Biochemist: The target is an archaeal phosphoribosyltransferase: MPAKIYLSWAEFEEAIQYIALKLRETRFQPDLIIAIARGGLIPGVRLSHILKIPMRSIHMTFYDEHDNRLEKPILLIPLQTPQEVQGKKVLLVDDIADTGMTLKNAINYLRSLGASEIRIATIAYKPSSIVTPDFYLFTTTKWVVFPWEKEPIIFGKMLIEHPREL

The starting minibinder is: DDDDFSEADQREAERALDQAARGAGDITERFQRAASQMIDQGISRRAFRYLLRQAIRYLLREIARDDDDDDDDDRRRRRR

This is the structural model for those sequences.
């Protein structure tokens, strides 16, 4: 029964600042940020603003059009202008690398478009992931709940997870 | 007062960093290991934030030092 870790918005912002500073410190200057929807969108937007690098998004899903669970994710929403990746240094962003399958498939897609270099940023990764991010803050086997995933108390019987760790 | 860190918070973060320092790797790898240990052990989230702020301060100092050393080279590379 895996314990849950609840990240606050403040912790999220500081984690993103750390990642942005680490990018600067290593002198990796991406031309383009690709965020993997949905979890990568908010981290990707924050990084895009801090680093002043344009962002695009893609959407991967583990479900086909009949709601059957797939063994591998598919590219549900590709890039609208895939030619802009050719010869570019890409920062691929997600919130967490869990199994790594989503990241592996996104990397393959971007390579097929001719990206010259792909590096990966997540806030966390699980040691079991088949892809190791280049930039991250921590590893854990616990279930990470990001601040945009919390449900409000607002409509009475809705269950709210406490923001503090149990 | 969420930004206030007790001496206990600071001590827990320093202990995690000291334990991580015994491993190989540079300072940011030590911060990552310490952060991971604190998450795994259920350490106070205020101690975790203290550690994270120390990592941020460290990187800000490193960037400021590197910018001073490389300022002319960076401008010339931009012009190519």
């Amino acid at each position: 029964m895996p314990a849950k870790i609840y990240l606050s918005w403040a912790e999220f912002e500081e984690a993103i600042q750390y990642i942005a500073l680490k990018l600067r410190e290593t002198r990796f200057q991406p031309d383009l940020i690709i965020a993997i929807a949905r979890g990568g969108l908010i981290p990707g937007v924050r990084l895009s603003h801090i680093l002043k690098i344009p962002m695009r998004s893609i959407h991967m899903t583990f479900y086909d059009e009949h709601d059957n669970r797939l063994e591998k994710p598919i590219l549900l929403i590709p890039l609208q202008t895939p030619q802009e990746v050719q010869g570019k240094k890409v920062l691929l962003v997600d919130d967490i690398a869990d199994t790594g399958m989503t990241l592996k498939n996104a990397i393959n897609y971007l390579r097929s478009l001719g990206a010259s270099e792909i590096r990966i940023a997540t806030i966390a990764y699980k040691p079991s992931s088949i892809v190791t991010p280049d930039f991250y803050l921590f590893t854990t086997t616990k279930w990470v709940v990001f601040p945009w995933e919390k449900e409000p108390i607002i409509f009475g019987k809705m269950l709210i997870e406490h923001p503090r760790e149990l | 007062d969420d930004d206030d860190f007790s001496e206990a918070d600071q001590r827990e973060a320093e202990r995690a960093l000291d334990q991580a320092a015994r491993g190989a790797g540079d300072i940011t790898e030590r911060f990552q290991r310490a952060a991971s240990q604190m998450i795994d052990q259920g350490i106070s989230r205020r101690a975790f934030r203290y550690l994270l702020r120390q990592a941020i301060r460290y990187l800000l100092r490193e960037i400021a030092r590197d910018d001073d050393d490389d300022d002319d080279d960076d401008r010339r590379r931009r012009r190519r």

Structural biologist: All structures and effects here are computed predictions for the interface, not measurements.

Biochemist: Binder S36 hydrogen-bonds to target T139, and binder I39 rests against target I5 and F138. Before I order S36->N with I39->F, are they predicted to hurt binding?

Structural biologist: Yes, badly. N36 bonds to Y136 but loses the hydrogen bond to T139's backbone, while F39 keeps the same partners. Either larger side chain might fit poorly.

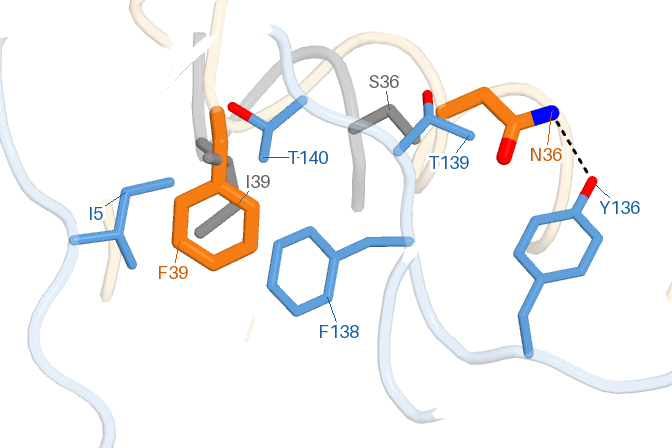
S36->N and I39->F near target I5, F138 and T139, with old side chains gray, new ones orange and target residues blue. Here and below, any dashes link polar atoms that lie close in one sampled model; the description keeps to bonds found in a majority of the models.

Biochemist: Binder F48 grazes target E11, L137 and F138. What does F48->M do to the complex's predicted strength?

Structural biologist: Weakens it. M48 touches only E11, and binder I39 loses its backbone bond to target K142. The ring may suit the hydrophobic L137 and F138 better.

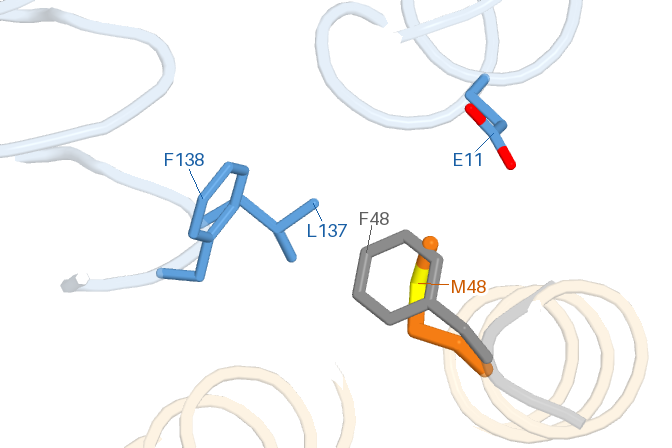
F48->M near target E11, L137 and F138.

Biochemist: Binder Q32 bonds to target Y136's backbone, and binder L59 contacts target Y18, L21, K22 and E25. Rate Q32->S with L59->G: helps, hurts, or neutral?

Structural biologist: Hurts greatly in the prediction, leaving no reliable binding arrangement. Glycine probably sacrifices packing and helix stability, though serine could contribute.

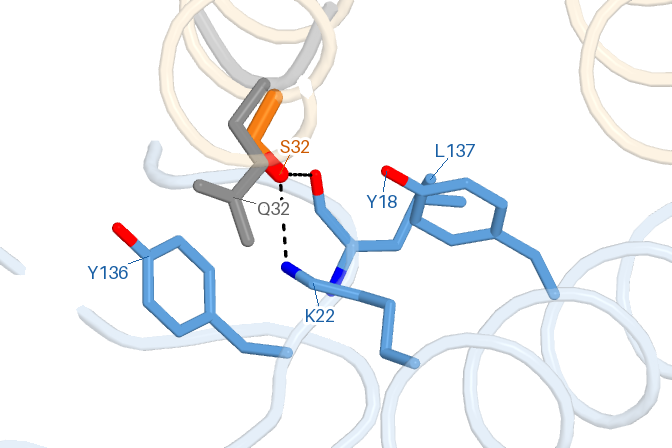
Q32->S near target Y18, Y136 and L137.

Biochemist: Binder L52 sits against target E14, Y18 and L137. Should I expect L52->T to hurt binding?

Structural biologist: No, it's predicted to help, and becomes the running best. T52 keeps E14 and L137 but leaves Y18. Binder F48 now packs against L137, perhaps because threonine makes room. Binder D67 loses its salt bridge to target R24.

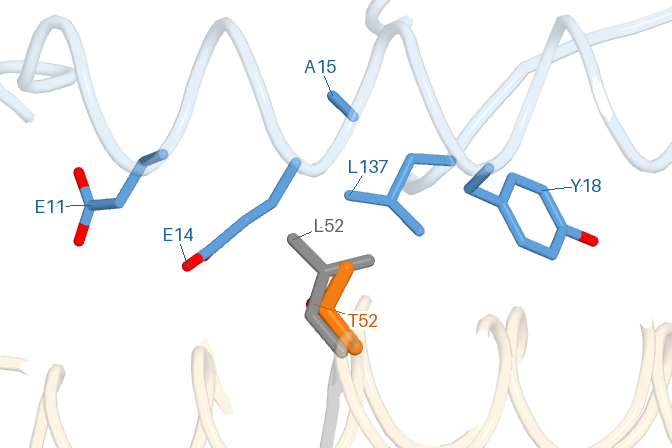
L52->T near target E14, Y18 and L137.

Biochemist: Binder D40 hydrogen-bonds to target T140. How does D40->S affect modelled strength?

Structural biologist: Nothing notable, so we keep aspartate. S40's backbone bonds to target K142 as binder I39's lets go, so the carboxylate seems dispensable.

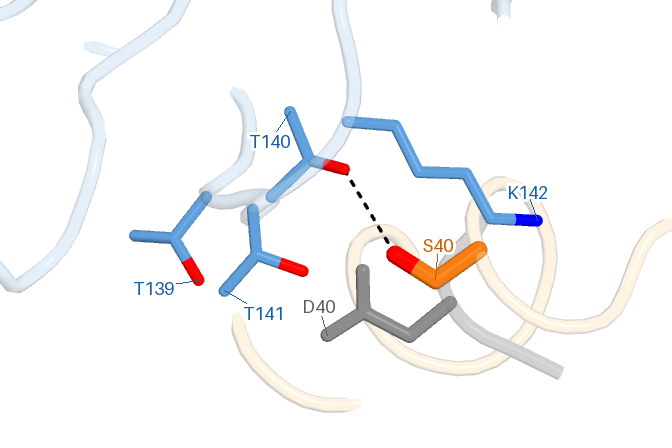
D40->S near target T140 and K142.

Biochemist: Binder F48 lies against target L137 and F138, while binder R49 touches target E11 and forms a salt bridge with E14. Your rating for F48->L with R49->F?

Structural biologist: A large predicted loss, with no dependable placement of the binder. Removing a positive charge beside two glutamates is plausibly costly, but this step can't separate the mutations.

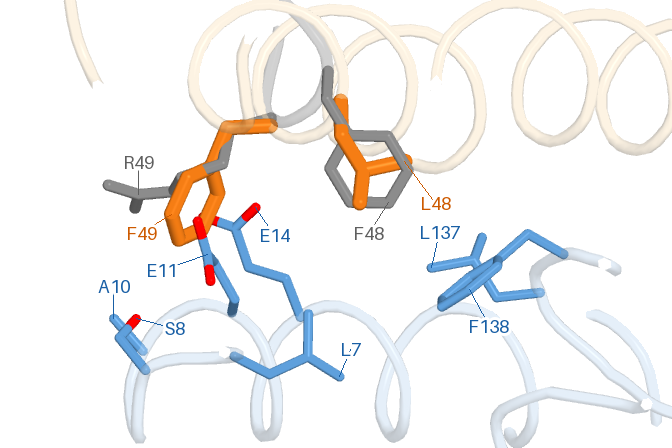
F48->L and R49->F near target E11, E14, L137 and F138.

Biochemist: Binder Q32 touches target Y18 and Y136, bonding to the latter's backbone. Is Q32->P expected to hurt?

Structural biologist: Yes, modelled binding suffers. P32 only rests against Y136, and binder T28 loses its bond to target K22. Proline cannot donate a hydrogen bond and may distort the second helix.

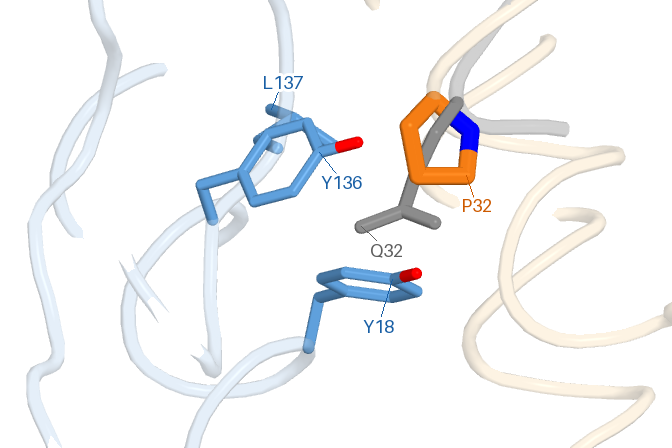
Q32->P near target Y18 and Y136.

Biochemist: What does F48->L alone do, at that binder position against target L137 and F138?

Structural biologist: Weakens the predicted complex. L48 makes no consistent target contact. Like methionine, leucine apparently can't replace the ring's reach.

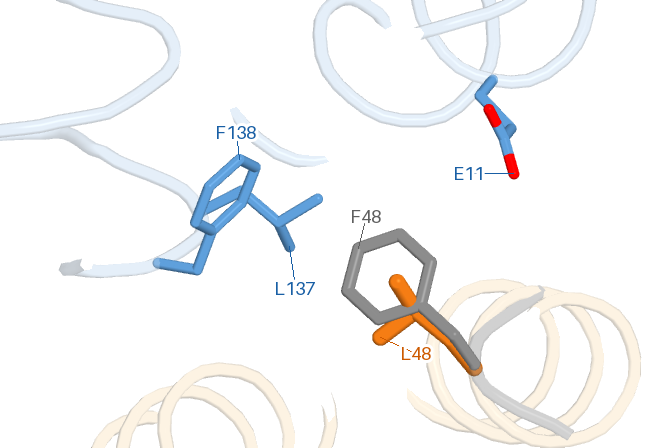
F48->L near target L137 and F138.

Biochemist: Binder A35 just brushes target L137 and F138. Does A35->V help, hurt, or neither?

Structural biologist: It's predicted to hurt severely. V35 packs against F138, and binder F48 gains target E11, so contacts don't explain the loss. A branched side chain may crowd this spot or strain the helix.

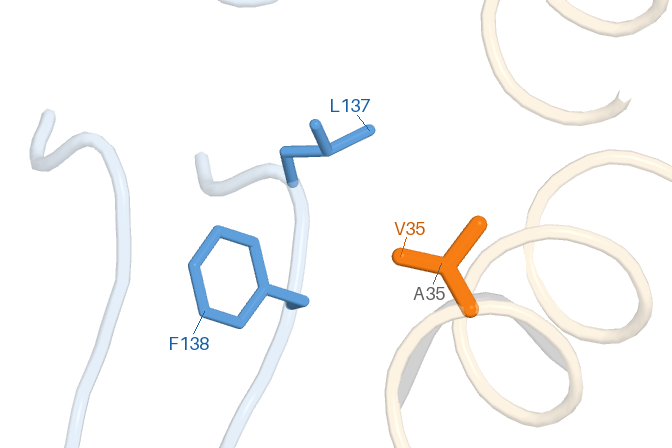
A35->V near target L137 and F138.

Biochemist: Binder R53 forms a salt bridge with target E14, and binder L59 lies among target Y18, L21, K22 and E25. Before I order R53->V with L59->Y, do they hurt?

Structural biologist: Yes, predicted binding falls sharply, and no trustworthy arrangement emerges. The lost charge, tyrosine's bulk, or both could be responsible.

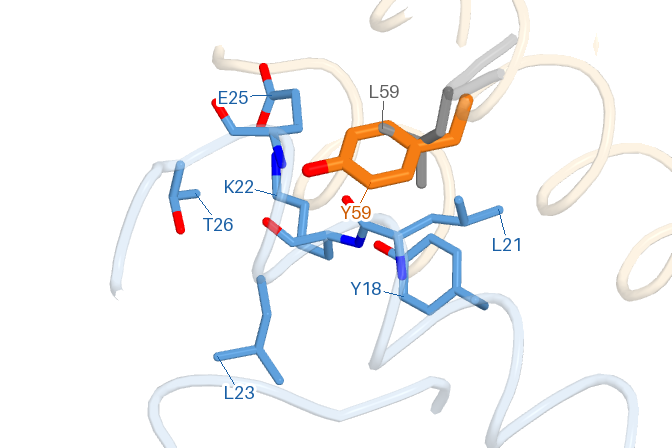
L59->Y overlaid on the earlier design's pose, near target Y18, L21, K22 and E25.

Biochemist: Binder R49 touches target E11 and pairs with E14. What does R49->P do to computed strength?

Structural biologist: Weakens it greatly. P49 keeps E11 but loses the salt bridge, and new contacts from binder D40 to target T140 and T141 don't compensate. Proline probably also disturbs the third helix.

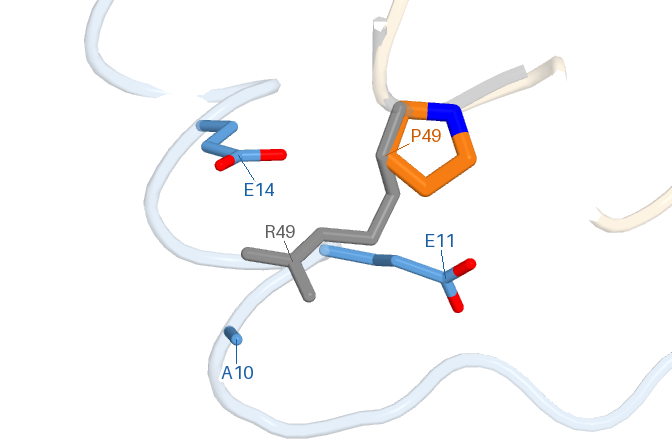
R49->P near target E11 and E14.

Biochemist: Binder Q32 contacts target Y18 and Y136, and binder A55 also rests on Y18. How do you rate Q32->S with A55->G?

Structural biologist: They hurt predicted binding badly, and the binder shifts position. S32 bonds to target L137's backbone instead, while G55 hardly reaches Y18. Together they probably leave that ring poorly supported.

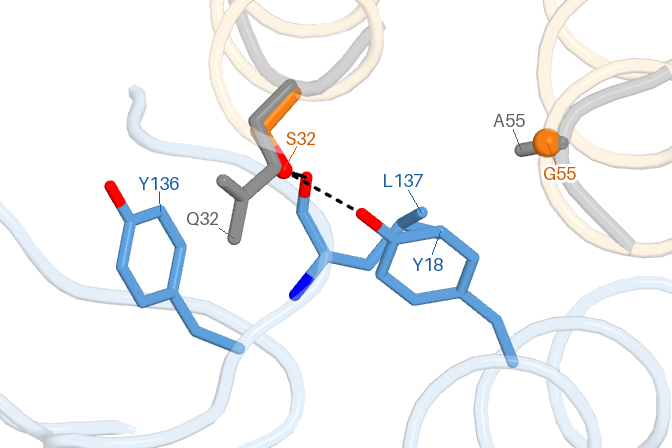
Q32->S and A55->G near target Y18, Y136 and L137.

Biochemist: Binder I63 touches target L21 and R24. Would I63->Q hurt binding?

Structural biologist: No, it's essentially neutral in the model, so isoleucine stays. Q63 keeps R24 and loses L21, suggesting that this hydrophobic contact matters little.

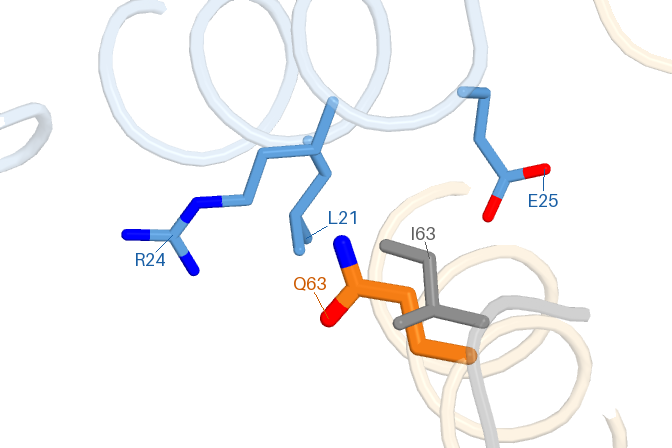
I63->Q near target L21 and R24.

Biochemist: Binder Q32 touches target Y18 and bonds to Y136's backbone, while binder R53 pairs with target E14. What do Q32->N and R53->K do together?

Structural biologist: They strengthen the predicted complex, and join T52 in the running best. N32 hydrogen-bonds to Y18 and the backbones of Y136 and L137, while K53 keeps the salt bridge. Binder D40 adds a backbone bond to target K142. The shorter amide may fit better, but neither mutation is isolated.

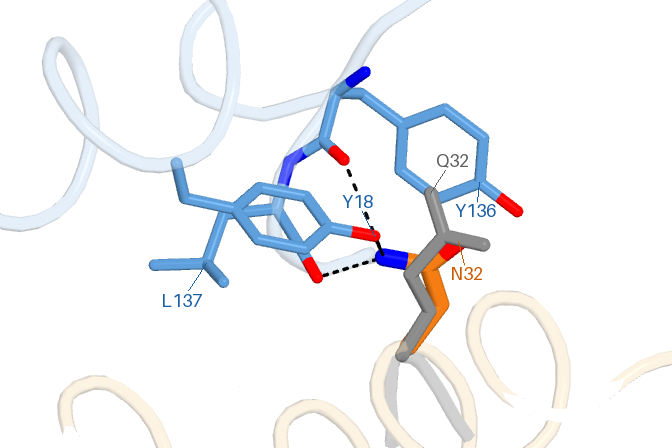
Q32->N near target Y18, Y136 and L137.

Biochemist: Binder T28 touches and hydrogen-bonds to target K22. Rate T28->S: helps, hurts, or neutral?

Structural biologist: Neutral by prediction, so threonine stays. S28 keeps both interactions, suggesting the methyl group adds little.

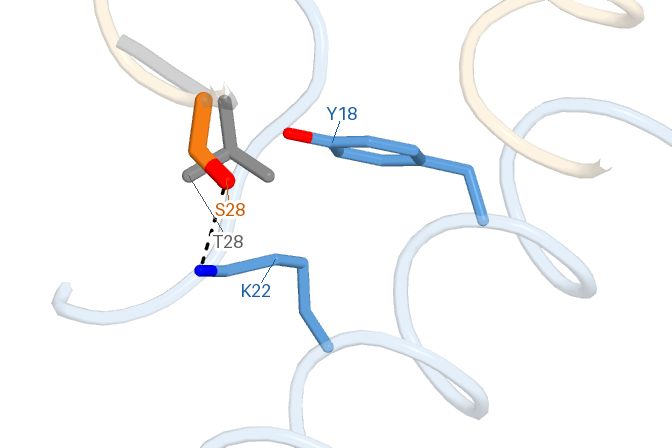
T28->S near target Y18 and K22.

Biochemist: Binder D66 forms a salt bridge with target R27. Does D66->A hurt?

Structural biologist: No, predicted binding is about the same, and we keep aspartate. A66 scarcely reaches R27, but binder D70 also pairs with that arginine and may suffice.

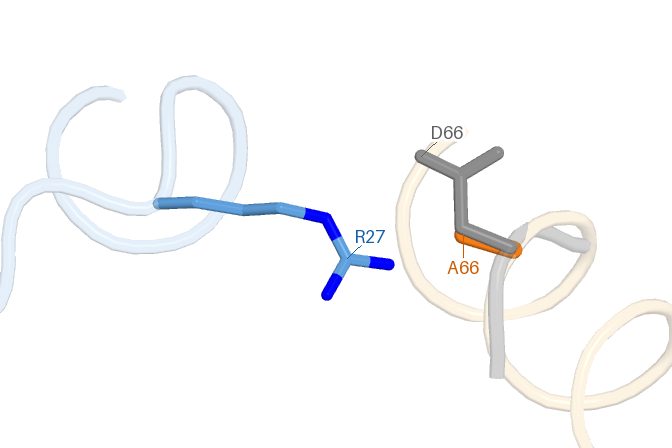
D66->A near target R27.

Biochemist: Which design comes out best overall?

Structural biologist: The one carrying L52->T, Q32->N and R53->K, with a confidently modelled interface and better predicted binding than the start: DDDDFSEADQREAERALDQAARGAGDITERFNRAASQMIDQGISRRAFRYLTKQAIRYLLREIARDDDDDDDDDRRRRRR

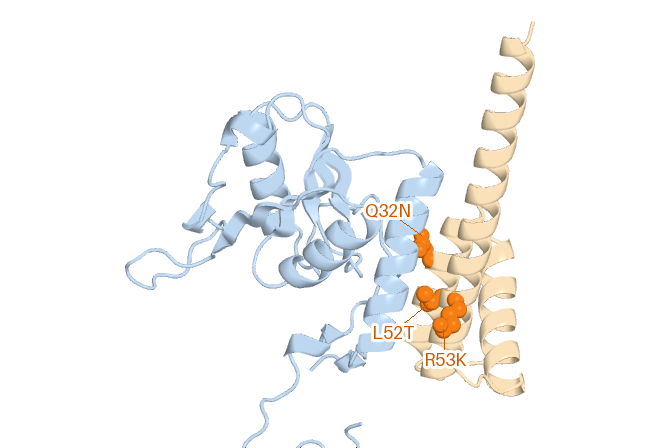
The whole final complex, with the target pale blue, the binder pale orange and side chains differing from the start as orange spheres.

Biochemist: So what does this target want from a binder?

Structural biologist: The predictions favor two helices meeting the target's E11 to E25 helix and its Y136 to K142 loop. For that loop, they favor an amide at binder 32, as in the best design's asparagine, little bulk at 35, and phenylalanine at 48 against target L137 and F138. Binder S36 and I39 are worth keeping, though they are only changed together.

Along the target helix, they favor threonine over leucine at binder 52, and positive side chains at 45, 49 and 53 facing target E11 and E14. Binder A55, I56, L59 and L60 cover target Y18 and L21. That advice is less certain for 53, 55 and 59, which change only in pairs, and for 45, 56 and 60, which never change.

Binder 28, 40, 63 and 66 each tolerate the substitution tried. The predictions argue against proline or glycine in the contacting helices, valine at 35, replacing the ring at 48, and removing positive charge opposite target E14.